# Designing an antibody Fv against Brassica BSK

The target is the serine/threonine-protein kinase BSK from Brassica.

Target sequence, possibly a single domain: MNLCRRKNKSTDSFEEWMEEVKDIQEVRKHGDQAFLEQDFETAIHCYSQFIDSRRTVYPSVYARRSLCYLFCNQPDRALYDGMIAQEVFPDWPTAFYLQSVALYIQIKYDHLILLIL

Starting Fv, numbered sequentially along each chain: VH: DVQLQESGPSLVKPSQTLSLTCSVTGDSISRYHWSWIRKFPGNRLEYMGYVLNVGYSGYNPSLKSRISITRDTSKNQYYLDLNSVTTEDTATYYCANLMLFYWGQGTLVTVSA VL: DIVLTQSPATLSVTPGNSVSLSCRASQSIGYNLHWYQQKSHESPRLLIKYASRLESGIPSRFRGRGRGTRFRLSINSVETEDFGMYFCQQFKQLPFTFGGGTKLEIK

Predicted structure:
């Protein structure tokens, strides 16, 4: 057994873990900045990276990505994110609102397609 | 403590509609999304679809033309209707919330002449 | 749809020995995977959520790990109560999907 090697690996693993956490926090921060600048495509990318790196649901991030999807005319994806946010935070009016707006857009889009066809 | 209980017929004839009820106690169904899952005799699980807390439903594409999932918030129940069943629809049917990990006990439905 | 492939389909083990079950996803799902146990005539029982978080009340001999496309469930020192079916389930996107299952049986 190599105790020095295990400590070095553990220390390196801890530093890697801290840097990963810092990197993920910067991804969230970059997403929030892109959101404020109305660069919703970049914000979606950043929020998706953040979501896929976590072992729990952060409803605020799902809600922000949902809104980004609405601005990018992807109401099906916005609906899913609103659903997830409300499942974790069920009395949150924002999550309910996001789902309702996504459904409204989806219904209008489907209705318009039928009228054209 | 949220509890789910499936109810409905255990035997359905081919070409008929399979109709099941999930009764939920311990919380309001209007707060969450609710699903139906079935387990075939070979132990394969299939996610059938859901009803959203806003009342809209989504379905597995493999079932889309035959399935309806609805709810009645005044009875705290949600429902599965599966049309035009065949013997291949024989399965144990579960109601569930897969995000909060609530499962009913399951009900076996056999489709045979 | 995200396909989950479990292996092996059947795993025979003598109580006291350790086993490892595999679940592979057709695309990256991050940590969005749950493990269930199902015994005959029972509903599925949650064991592990988010790939590695042990559910309250589940014995510590169960351990999950993995991220992305490759996941494993380990059972150290299998007990007679552990025999049954084991399923992985993804919740990255709808429709949610399940693996084909691994049957853990007595050798």
């Amino acid at each position: 057994m190599n105790l020095c090697r295990r400590k070095n690996k553990s220390t390196d693993s801890f530093e890697e873990w801290m840097e990963e956490v810092k990197d993920i926090q910067e991804v969230r921060k970059h997403g929030d900045q892109a959101f404020l600048e109305q660069d919703f495509e970049t914000a979606i990318h950043c929020y998706s990276q953040f979501i896929d790196s976590r072992r729990t649901v952060y409803p605020s991030v799902y809600a922000r990505r949902s809104l980004c999807y609405l601005f990018c005319n992807q109401p099906d994806r916005a609906l899913y994110d609103g659903m997830i946010a409300q499942e974790v935070f069920p009395d949150w009016p924002t999550a309910f609102y996001l789902q309702s707006v996504a459904l409204y857009i989806q219904i209008k889009y489907d209705h318009l397609i039928l009228l054209i066809l | 403590d949220v509890q789910l209980q499936e109810s409905g017929p255990s035997l359905v004839k081919p070409s008929q509609t399979l109709s099941l009820t999930c009764s939920v106690t311990g919380d309001s169904i209007s707060r969450y999304h609710w699903s139906w899952i079935r387990k075939f005799p070979g132990n394969r699980l299939e996610y059938m679809g859901y009803v959203l807390n806003v009342g809209y439903s989504g379905y597995n594409p493999s079932l889309k033309s035959r399935i309806s999932i609805t709810r009645d918030t005044s009875k705290n129940q949600y429902y599965l209707d599966l049309n035009s069943v065949t013997t291949e629809d024989t399965a144990t049917y579960y109601c569930a919330n897969l995000m909060l990990f609530y499962w009913g006990q399951g009900t076996l439905v056999t489709v045979s002449a | 749809d995200i396909v989950l492939t479990q292996s092996p389909a059947t795993l025979s083990v003598t109580p006291g020995n350790s086993v490892s079950l595999s679940c592979r996803a057709s695309q990256s799902i991050g940590y969005n995977l749950h493990w269930y146990q199902q015994k005959s005539h029972e509903s599925p029982r949650l064991l592990i959520k988010y790939a590695s978080r042990l559910e309250s009340g589940i014995p510590s001999r169960f351990r999950g790990r993995g991220r992305g496309t490759r996941f494993r469930l380990s059972i150290n020192s299998v007990e007679t109560e552990d025999f049954g079916m084991y399923f992985c389930q993804q919740f990255k996107q709808l429709p949610f999907t399940f693996g084909g299952g691994t049957k853990l049986e007595i050798k």

Every structure here, and every gain, loss or tie, is computed rather than measured.

## The heavy chain's CDR-H1 and CDR-H3

What does VH R31Y do? The arginine in CDR-H1 rests against target P90 and forms a salt bridge with D91, both in a loop.

Result: The mutation is predicted to weaken binding, and the starting design remains the running best. No reliable pose emerges. Tyrosine cannot replace the positive charge facing D91, which may explain the loss.

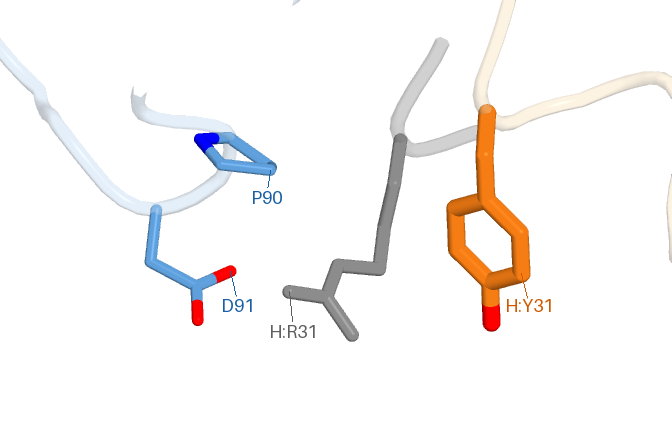
VH R31Y beside target P90 and D91, with the old side chain in gray, the new one in orange and target residues in blue. Each close-up shows one of several predicted models, with close polar atoms joined by dashes; the text counts only contacts that most of the models share.

What about VH R31S + VH M99Y? R31 pairs with target D91, while M99 in CDR-H3 lies against the helical residues I84 and E87.

Result: The pair scores below the starting design, again without a trustworthy pose. Serine gives up the charge and tyrosine puts a rigid ring in place of a flexible chain, so either could be responsible.

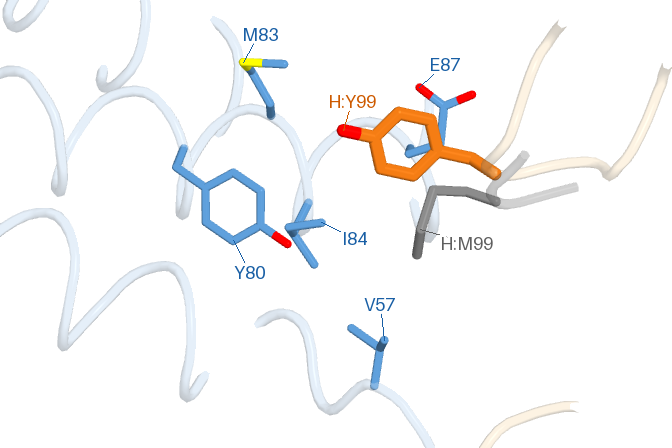
VH M99Y with target V57, Y80, M83, I84 and E87.

How does VH L98F fare? This CDR-H3 leucine has no lasting contact with the target.

Result: A predicted gain makes this mutant the running best. F98 reaches target Y80 and M83, and VH Y50 also meets M83, although a few polar contacts shift or vanish. The larger ring probably covers hydrophobic surface that leucine left open.

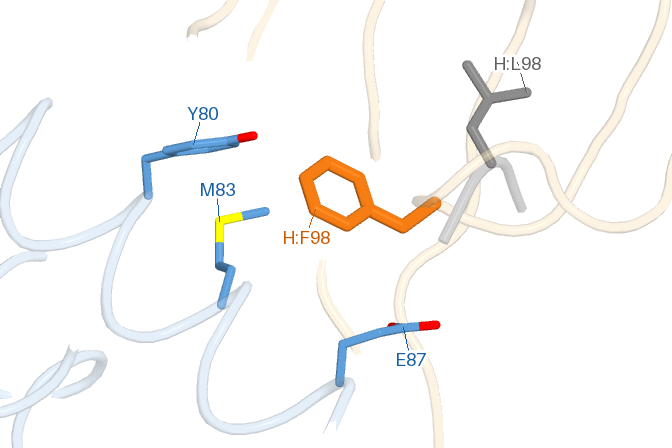
VH L98F with target Y80, M83 and E87, the old binder laid onto the new pose.

## The light chain's CDR-L1 and CDR-L3

What happens with VL G30H + VL Y31D? In CDR-L1, G30 only grazes target D52. Y31 lies along target S53, R54 and R55 and hydrogen-bonds to R55.

Result: The calculation strongly disfavors the pair and finds no dependable pose. Added bulk at one position and a lost ring at the other are both plausible causes.

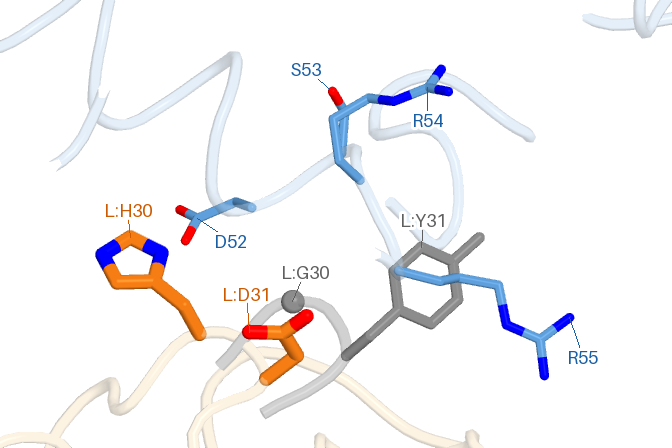
VL G30H + VL Y31D with target D52, S53, R54 and R55.

And VL Y31D alone? This replaces the tyrosine along target S53 to R55 but keeps the glycine.

Result: The predicted loss is again large and the pose uncertain, so this mutation is damaging by itself. Aspartate might seem a natural partner for two arginines, but it is short, offers little packing surface and could be repelled by nearby target D52.

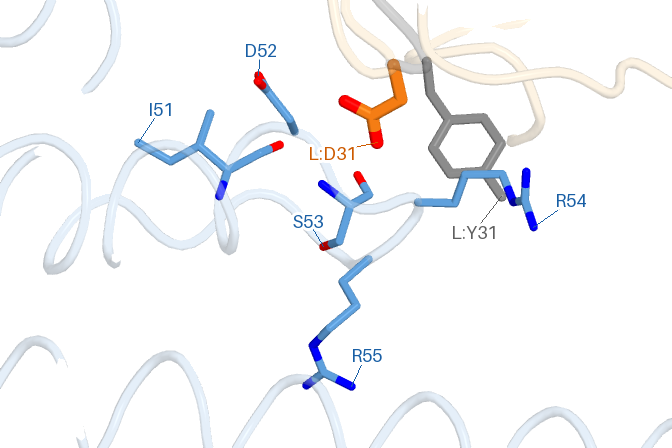
VL Y31D with target I51, D52, S53, R54 and R55.

What does VL L94E change? The leucine in CDR-L3 sits against the ring of target Y80.

Result: This mutant scores below the running best. Glutamate only brushes Y80 and M83, and VH F98 loses its own contact with Y80. A few contacts appear elsewhere, but a charge seems poorly suited to this hydrophobic patch.

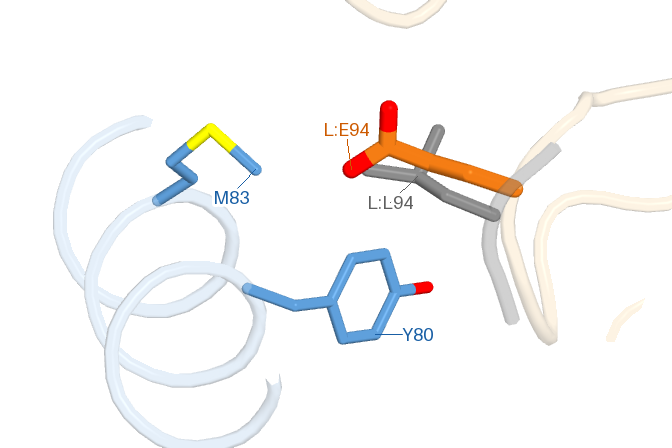
VL L94E with target Y80 and M83.

What about VL Y31F? It removes only the hydroxyl from the tyrosine that lines target S53 to R55 and hydrogen-bonds to R55.

Result: Predicted binding is essentially unchanged, and the running best keeps its tyrosine. Phenylalanine touches the same three residues without the hydrogen bond, suggesting that the ring does most of the work.

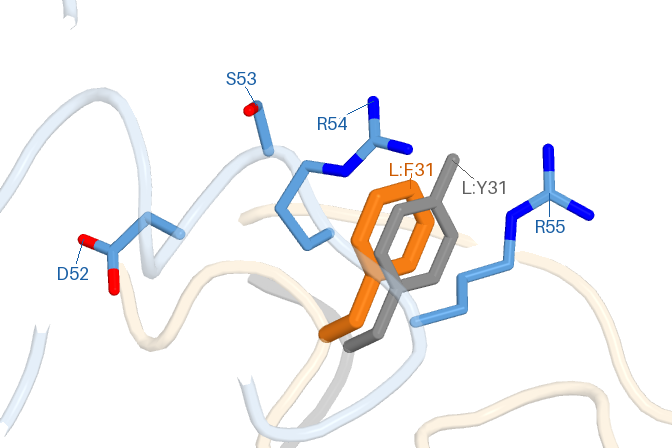
VL Y31F with target D52, S53, R54 and R55.

How does VL Y31T + VL L94G fare? The tyrosine covers target S53 to R55, and the leucine meets Y80.

Result: The pair is predicted to weaken binding greatly, and the model cannot settle on a pose. Both mutations remove packing surface. That fits the earlier mutants at these positions, though their shares cannot be separated.

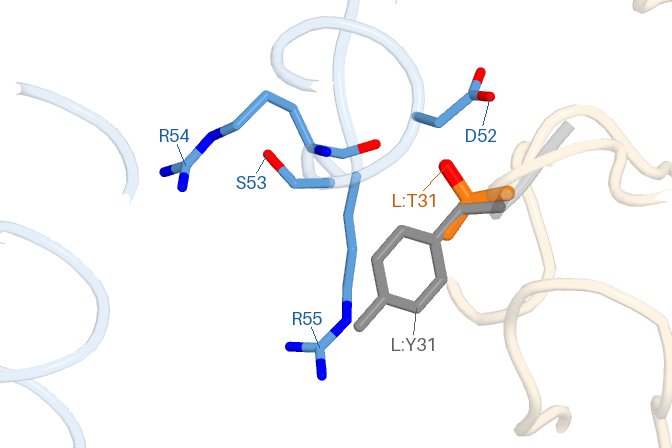
VL Y31T with target D52, S53, R54 and R55, the mutant laid onto the earlier design's pose.

## CDR-H2 and the third loops

What does VH Y56W do? This CDR-H2 tyrosine leans on target L103 and I107, two hydrophobic residues in a helix.

Result: The mutant scores level with the running best and is not carried forward. Tryptophan touches the same two residues, so its extra surface apparently adds little.

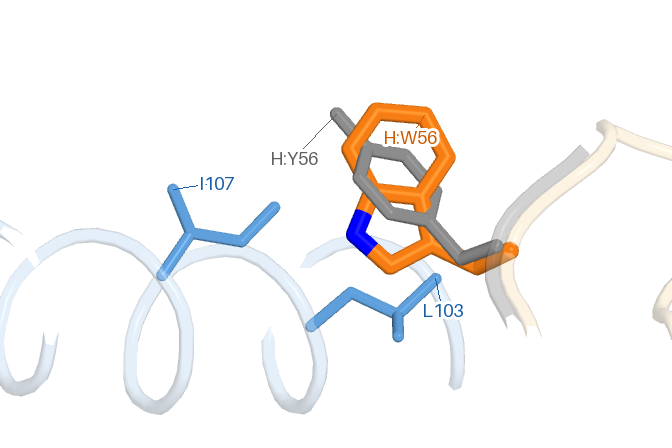
VH Y56W with target L103 and I107.

What about VH N53G + VL K92R? N53 in CDR-H2 now makes only glancing contact with target Q86. K92 in CDR-L3 forms a salt bridge with target D52, close to the like charge of R65.

Result: The calculation favors the pair, which becomes the running best. R92 keeps the salt bridge and adds packing against D52, still near R65. G53 makes no lasting contact, but VH R31 gains a backbone hydrogen bond to Q86 and VH H33 settles against that glutamine. Glycine may make room there, or arginine may fit D52 better; neither was tested alone.

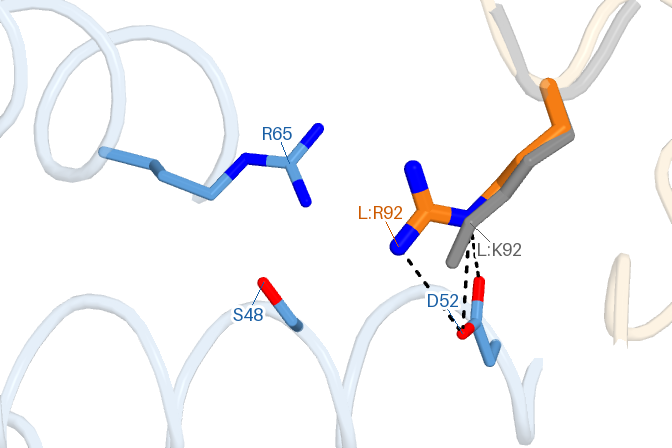
VL K92R with target S48, D52 and R65.

What happens with VH Y56V + VH F98L? Y56 touches target L103, and F98 covers Y80 and M83.

Result: This mutant scores far below the running best. Valine still reaches L103, but leucine loses the contacts with Y80 and M83, and VH H33 shifts from target Q86 and Q99 toward E87. Undoing the favorable L98F likely contributes, although valine may add to the cost.

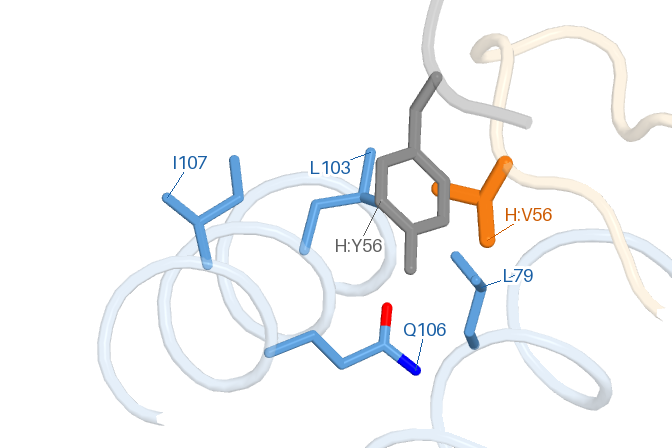
VH Y56V with target L79, L103, Q106 and I107.

## Around CDR-H1 and CDR-L1

How does VL G30V + VL F96P fare? G30 skims target D52, while F96 in CDR-L3 rests against Y80.

Result: The outcome is a large predicted loss. Valine gains contact with D52, but proline loses Y80. VH F98 also leaves Y80, and VL Y31 slips off S53 and R54. Losing the ring may loosen the cluster around Y80, while valine may displace CDR-L1.

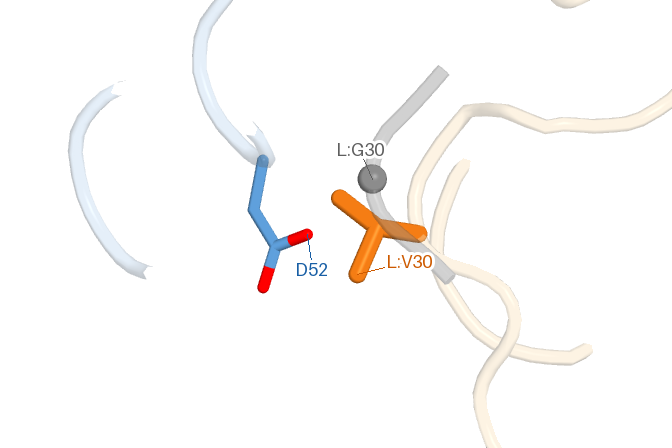
VL G30V with target D52.

What does VH R31S + VL G30N do? R31 holds the salt bridge to target D91 and a backbone hydrogen bond to Q86. G30 has only slight contact with D52.

Result: The pair is strongly disfavored by the calculation. Asparagine hydrogen-bonds to D52, but serine loses D91 and scarcely reaches Q86, and VL Y31 loses S53. The missing salt bridge is a likely factor, though a side chain at VL 30 could also disturb its loop.

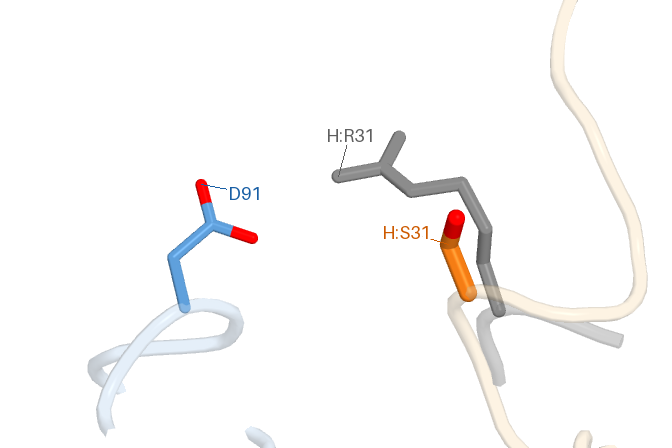
VH R31S with target D91.

What about VH H33N + VL N32Q? H33 in CDR-H1 touches target M83 and hydrogen-bonds to Q86 and Q99. N32 in CDR-L1 hardly reaches target D52 and Y62.

Result: The pair is predicted to strengthen binding and becomes the running best. Q32 hydrogen-bonds to Y62, and VL Y31 regains its hydrogen bond to R55. N33 keeps only the bond to Q86. Glutamine's extra reach may help, or the smaller asparagine may ease crowding, but the credit cannot be divided.

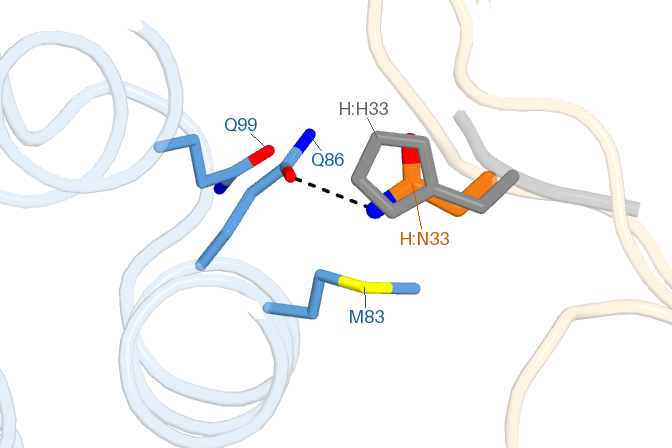
VH H33N with target M83, Q86 and Q99.

What happens with VH N33Y + VL S52P? N33 hydrogen-bonds to target Q86, and S52 in CDR-L2 does the same with R55.

Result: A large predicted loss leaves the running best in place. Tyrosine touches M83 and bonds to Q86 and Q99, yet VH R31 loses Q86 and D91, and VH Y32 loses P90. Proline cannot keep the bond to R55. The bulky ring may push CDR-H1 aside, and proline may strain CDR-L2.

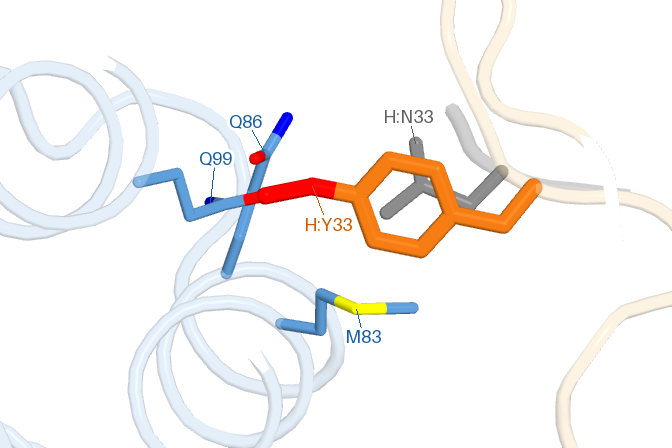
VH N33Y with target M83, Q86 and Q99.

## What this target wants

The best design overall carries VH H33N + VH N53G + VH L98F + VL N32Q + VL K92R. It scores far above the starting design, and its interface is modelled with confidence.

Final Fv: VH: DVQLQESGPSLVKPSQTLSLTCSVTGDSISRYNWSWIRKFPGNRLEYMGYVLGVGYSGYNPSLKSRISITRDTSKNQYYLDLNSVTTEDTATYYCANFMLFYWGQGTLVTVSA VL: DIVLTQSPATLSVTPGNSVSLSCRASQSIGYQLHWYQQKSHESPRLLIKYASRLESGIPSRFRGRGRGTRFRLSINSVETEDFGMYFCQQFRQLPFTFGGGTKLEIK

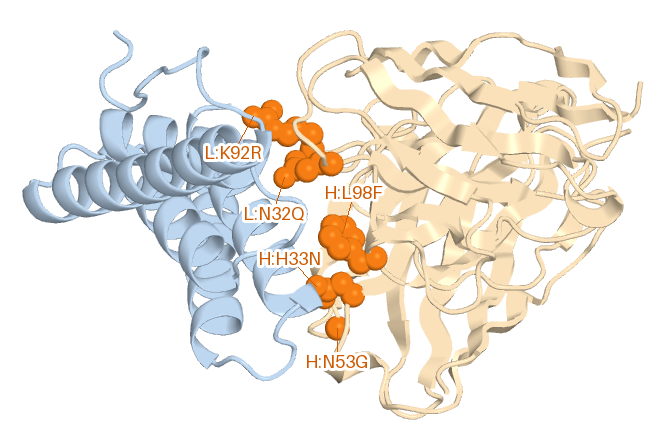
The whole final complex, with the target in pale blue, the binder in pale orange and side chains that differ from the start as orange spheres.

The predictions favor hydrophobic cover for target Y80 and M83, supplied by VH F98, Y50 and L52 and by VL L94 and F96. They favor an aromatic ring at VL 31 along target S53 to R55, where tyrosine and phenylalanine do equally well. At VH 56, either tyrosine or tryptophan suits target L103 and I107.

Around these patches, the favored design places arginine at VH 31 for target D91 and at VL 92 for D52. Amides at VH 33 and VL 32 hydrogen-bond to target Q86 and Y62, and VL S52 bonds to R55. The choices at VH 33, VH 53, VL 32 and VL 92 were tested only in pairs.

The calculations argue against acidic residues at VL 31 or VL 94, and against giving up VH R31. Replacing VL G30, putting proline at VL 52 or VL 96, and placing tyrosine at VH 33 or VH 99 also appear only in disfavored mutants, though always alongside another mutation.